Student: The target is a DUF3622 domain-containing protein from Gammaproteobacteria.

Target sequence: MAKFDYRIVEKRNAWAAEITRQVTSRRTVVSKRQLGFESEAEAVEWAQKELVEFAKTQAVRNDRKSEQRTEKEEMIARKKEKSAAQKAEYEAARDAANDEDEYDYDEE

Starting minibinder: SESDIYKESLAEYIEEVLDLLKDAMRDARRKGDKKKLRKLRKLRRKFLRARRAVRRQKKVTKKIYQEFQNKLEPLIFDTADVIAAN

Folding the sequences together gives this model.
Amino acid sequence: MAKFDYRIVEKRNAWAAEITRQVTSRRTVVSKRQLGFESEAEAVEWAQKELVEFAKTQAVRNDRKSEQRTEKEEMIARKKEKSAAQKAEYEAARDAANDEDEYDYDEE
Amino acid sequence: SESDIYKESLAEYIEEVLDLLKDAMRDARRKGDKKKLRKLRKLRRKFLRARRAVRRQKKVTKKIYQEFQNKLEPLIFDTADVIAAN
Repeated sequence: MAKFDYRIVEKRNAWAAEITRQVTSRRTVVSKRQLGFESEAEAVEWAQKELVEFAKTQAVRNDRKSEQRTEKEEMIARKKEKSAAQKAEYEAARDAANDEDEYDYDEE
Repeated sequence: SESDIYKESLAEYIEEVLDLLKDAMRDARRKGDKKKLRKLRKLRRKFLRARRAVRRQKKVTKKIYQEFQNKLEPLIFDTADVIAAN
């Protein structure tokens, strides 16, 4: 499960908020950084709101990956069906002509 | 200047991810995980391209900063997902 948190950093009389994600037990990455808050309180308010949005974004991404996996499986199945249809057409044409079938043995 | 602050922030942001990728690639290589290493290499190329694009900016306004961050955010999600896998 993704773990998001935030931290506040002061830079040059302005405040920055960073949304962080724990990637491994020992590693974090900054996922988003917003600069130019006039106060620490404004930075915190933004960060707390943004954490909620990041949880939603992660959920959407997880759903999309699941859908893409399903779509990939369907695409592979459709490609297999199309290949079978092309083979059937080739064999019908070959039956009308006297030829050799090299392609039956290459990709199965 | 304000532009300098935004540009420096984008550069730092990208360098932190490149450092994370460097460590993750070293780990994947040590473990012989060729599939993960391939994914990390592809991601590294995207961040290197982004770093070059940032370096070519003459001026980074708040709007331009946001545009870069919007493009980087999904890439960082992808990177974290690949590293956390296994």

Every structure and binding outcome here is a computed prediction, not a measurement.

Do the binder swaps K62Q and Q69L undermine what the starting design does well?

Tutor: No, predicted binding keeps pace, and neither is kept. Position 69 gives up packing on target K32 and a hydrogen bond to the R33 backbone, so these seem dispensable. Binder K62 only grazes the target to begin with.

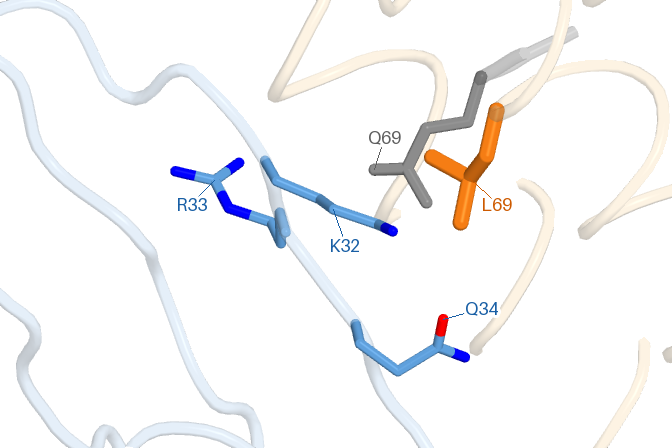
Q69L near target K32, R33 and Q34, with the old side chain gray, the new orange and the target blue. Dashes in these pictures mark polar contacts in a single prediction; the text goes by what most predictions agree on, which may be fewer bonds.

Student: Can I5L with E12R be regarded as beneficial?

Tutor: No, the pair is predicted to be inconsequential. Either residue at position 5 rests against target R12. E12R trades a salt bridge to target K11 for like charges near K11 and R33, and the contacts don't explain why that is tolerated.

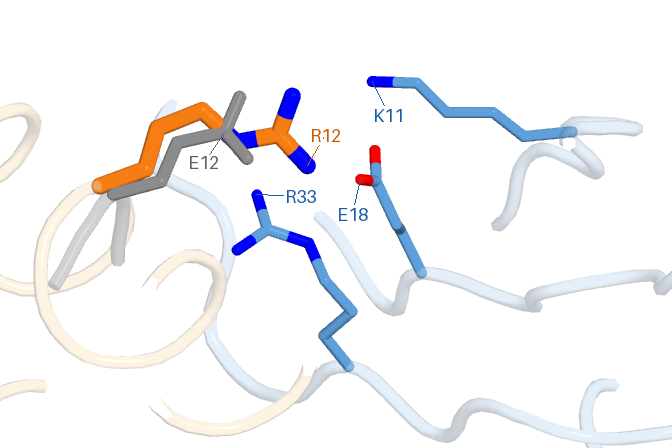
E12R near target K11, E18 and R33.

Student: Characterise the effect of E73D with F77V.

Tutor: Neutral: modelled binding is about the same. The smaller valine keeps target F54 and R61 but loses F4, T57 and Q58. New salt bridges, including binder D73 to target K32, may compensate.

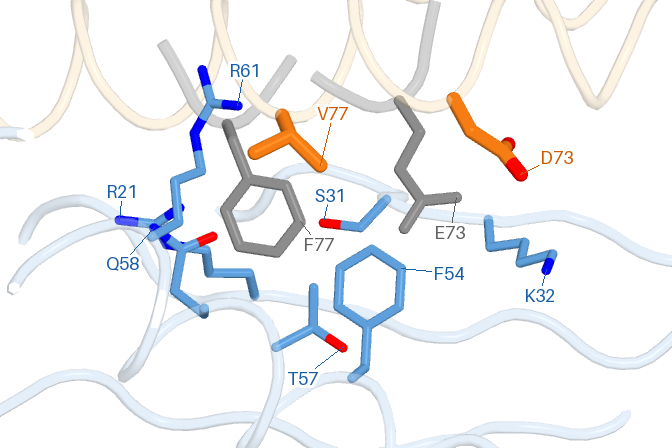
F77V and E73D near target K32, F54 and R61.

Student: Any binding penalty from K62W with E73R?

Tutor: None predicted, and no bonus either. Tryptophan, like lysine, just brushes target Q34. Position 73 leaves target F54 and hydrogen-bonds to the S31 backbone, perhaps offsetting repulsion from neighbouring K32.

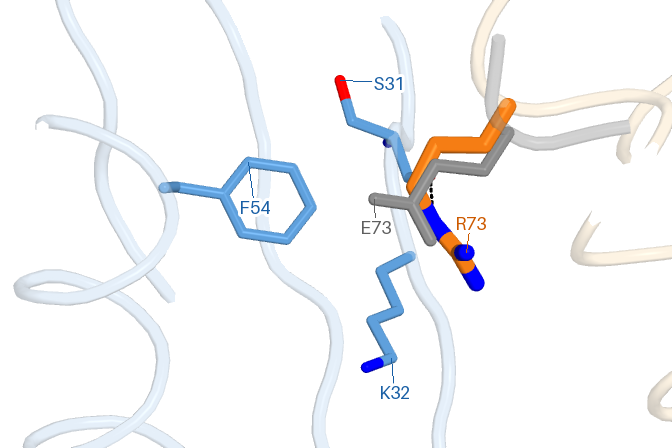
E73R near target S31, K32 and F54.

Student: True or false: relative to the running best, S1D with D78N would favour binding.

Tutor: False; the mutant is predicted to bind worse. Neutral asparagine loses the salt bridge to target R61, and position 1 loses a faint contact with target R12. Removing negative charge near R61 is a plausible cause, though neither swap is tested alone.

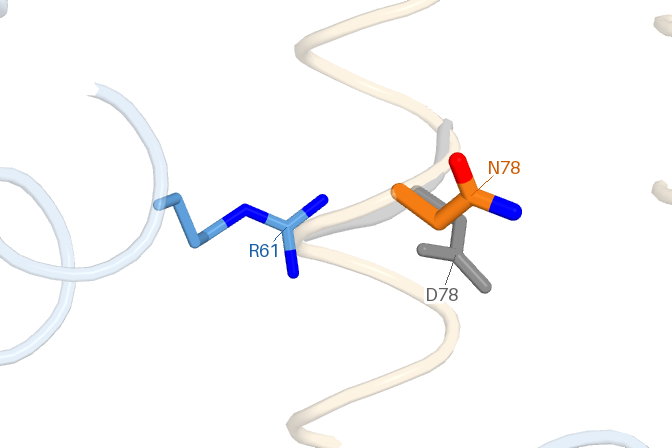
D78N near target R61, with the old binder laid onto the new pose.

Student: Do L20A and Q69K undermine the running best?

Tutor: Yes, they weaken predicted binding. The short alanine no longer reaches target V29. Lysine gains a hydrogen bond to target Q34 but stops packing on K32, whose positive charge may repel it.

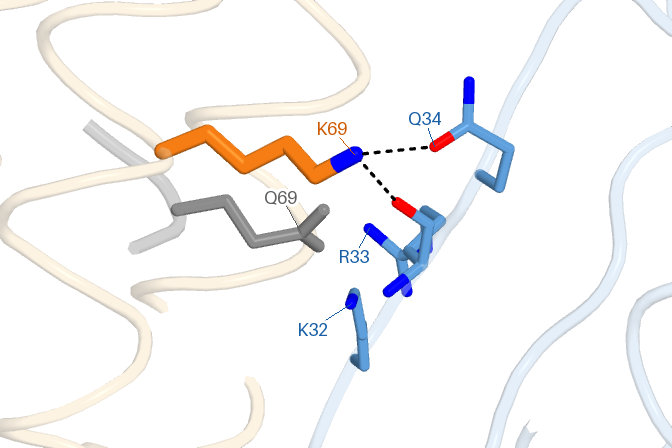
Q69K near target K32, R33 and Q34.

Student: Is I76L with D81N beneficial for engaging the target?

Tutor: No, it is predicted to be detrimental. Binder D81 forms salt bridges with target R21, R61 and K65, whereas asparagine manages only a hydrogen bond to R21. That basic cluster probably prefers an acid, although leucine, which adds contact with target S31, could share the blame.

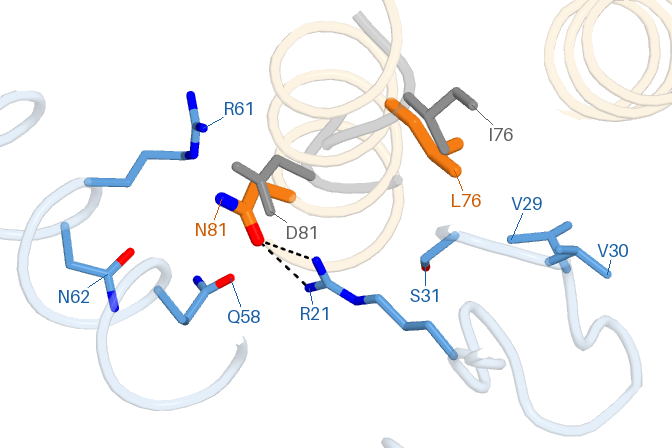
D81N and I76L near target R21, V29, S31 and R61.

Student: How would you characterise Y6M with L20D?

Tutor: Favourable: predicted binding improves, making this mutant the running best. Oddly, position 6 loosens against target L35, and position 20 against target R27 and V29. Gains elsewhere include a salt bridge from binder D27 to target R27, but the contacts offer no clear explanation.

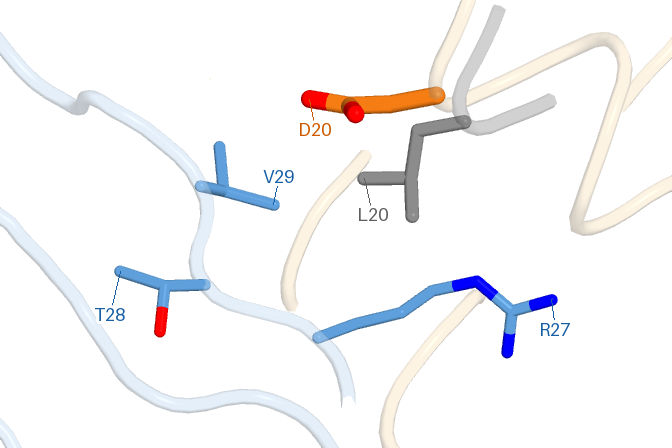
L20D near target R27, T28 and V29.

Student: Any penalty from D20L with Y65Q?

Tutor: None; it's a predicted bonus, and both swaps carry forward. The restored leucine lies against target V29, while glutamine gives up tyrosine's contacts with target R33 and L35. Regained hydrophobic packing may outweigh that loss.

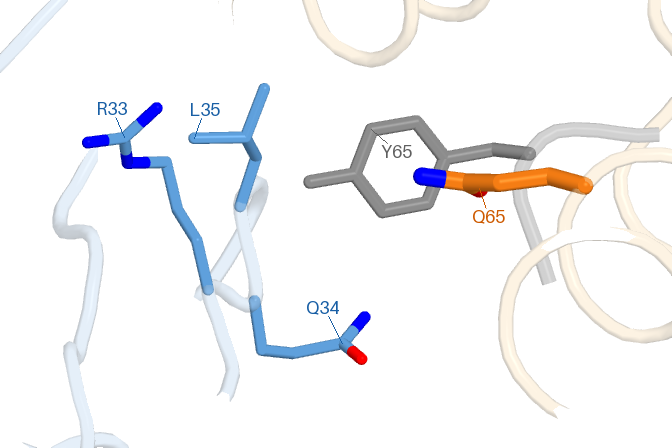
Y65Q near target R33, Q34 and L35.

Student: True or false: E16P with E73K would favour binding.

Tutor: False; predicted binding is far worse, and the mutant cannot be placed reliably on the target. Beforehand, binder E16 forms a salt bridge with target R33, and E73 skims target F54 and T57. Proline may disrupt the binder's first helix, while lysine brings positive charge to an already basic surface.

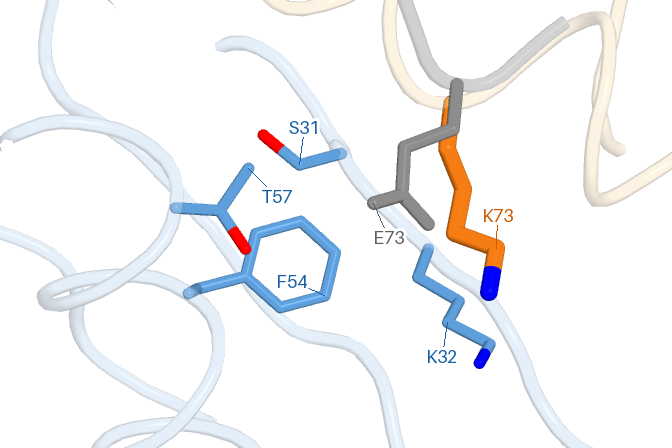
E73K laid onto the earlier design's pose, near target S31, K32, F54 and T57.

Student: Does E16L with A24D undermine the running best?

Tutor: Yes, in the model it does. Leucine forfeits the salt bridge to target R33, while aspartate gains one to target R27. The trade may be uneven, but either swap could be responsible.

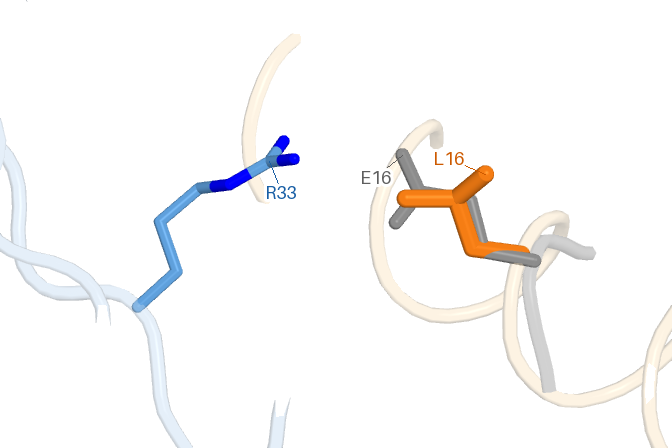
E16L near target R33.

Student: Can E16Q with F77M be considered beneficial?

Tutor: No, it makes little predicted difference. Glutamine exchanges the bridge to target R33 for packing on V29 and V30 and a backbone hydrogen bond. Flexible methionine keeps target F54 and Q58 and finds R21 and S31, possibly making up for the lost ring.

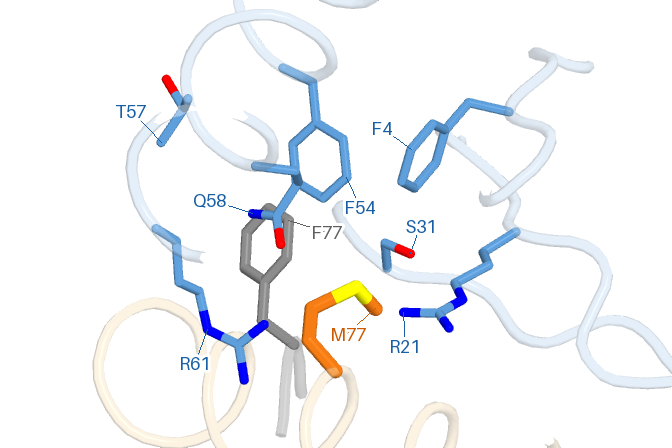
F77M near target F4, R21, S31, F54 and Q58.

Student: Characterise the effect of L20M with I76F.

Tutor: Unfavourable: predicted binding suffers greatly. Methionine adds contact with target V23 and R27, and phenylalanine with target R21, yet binder E12 and E16 lose their salt bridges. The bulky ring may shift how the binder sits against the target's strands.

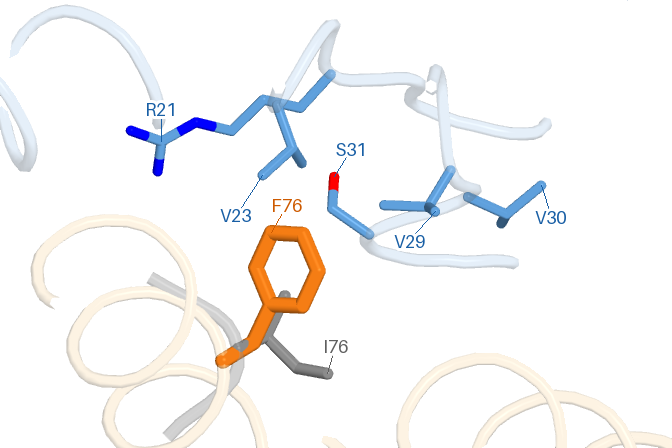
I76F near target R21, V29 and S31.

Student: Any binding penalty from Y13M with Q65Y?

Tutor: None; the prediction is a bonus, and this becomes the running best. Methionine gives up tyrosine's hydrogen bonds to the target backbone but lies along V30, K32 and R33, plausibly against their nonpolar carbons. Binder Y65 again contacts target L35 and hydrogen-bonds to the R33 backbone. The credit can't be divided between them.

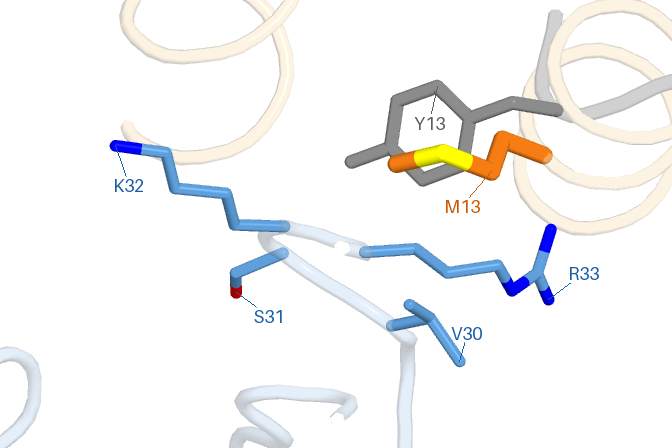
Y13M near target V30, S31, K32 and R33.

Student: True or false: R51K with Q69K would favour binding.

Tutor: False; it is expected to disfavour binding. Position 51 makes no lasting target contact either way, while K69 again trades packing on target K32 for a hydrogen bond to Q34. Both mutants carrying Q69K fare worse, suggesting that lysine suits this spot poorly.

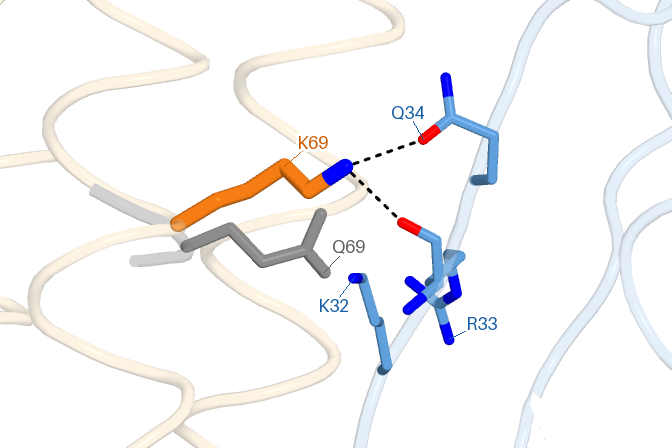
Q69K near target K32, R33 and Q34.

Student: Does E16I with D78E undermine what the running best does well?

Tutor: No, predicted binding keeps pace. Isoleucine stays against target V29 but loses the hydrogen bond to the V30 backbone. Glutamate loses the bridge to target R61 yet, unlike the earlier asparagine, remains negative, so charge may matter more than that particular bridge.

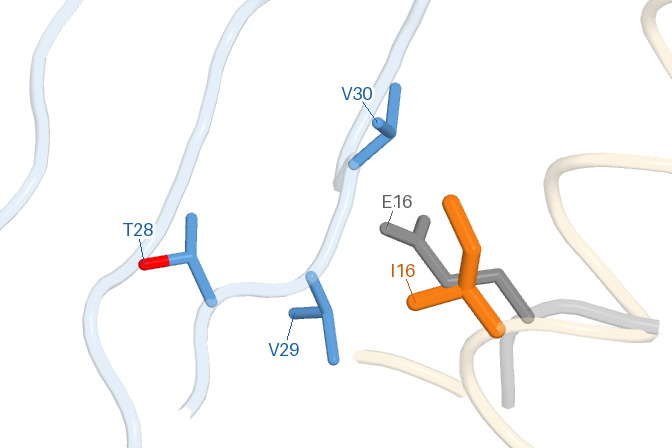
E16I near target T28, V29 and V30.

Student: Which design is best overall?

Tutor: The one produced by Y13M with Q65Y: SESDIMKESLAEMIEEVLDLLKDAMRDARRKGDKKKLRKLRKLRRKFLRARRAVRRQKKVTKKIYQEFQNKLEPLIFDTADVIAAN

With L20 and Y65 restored, it differs from the start only by Y6M and Y13M. It is predicted to bind far better, with a confidently modelled interface.

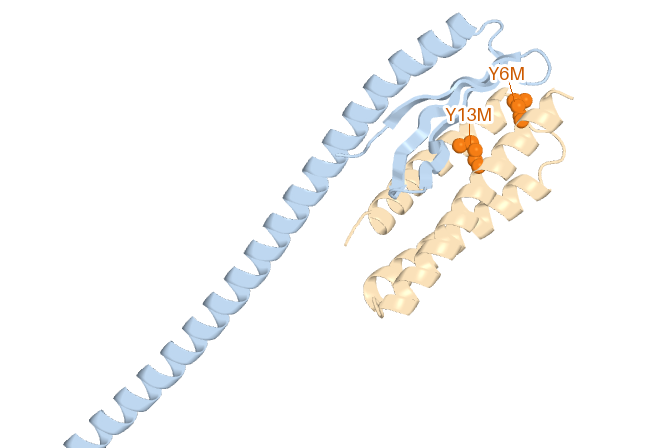
The final complex, with the target pale blue, the binder pale orange, and the Y6M and Y13M side chains as orange spheres.

Student: What does this target want from a binder?

Tutor: The predictions favour hydrophobic packing bordered by acids. On the binder's first helix, M6, M13 and L20 cover the target's strands around L35, V30 and V29, while E12 pairs with target R33, and D19 and D23 with target R27. Binder S9, Y65 and Q69 hydrogen-bond to target R33.

On the third helix, binder I76 meets target V29 and S31, and F77 lies against target F54 and its neighbours, though mutants with valine or methionine there hold level. Binder positions 78 and 81 appear best kept acidic, facing the target's R21, R61 and K65 cluster.

Since swaps come in pairs, individual blame is uncertain, but the predictions argue against neutralising those acids, lysine at 69, a bulky ring at 76 and proline within the first helix.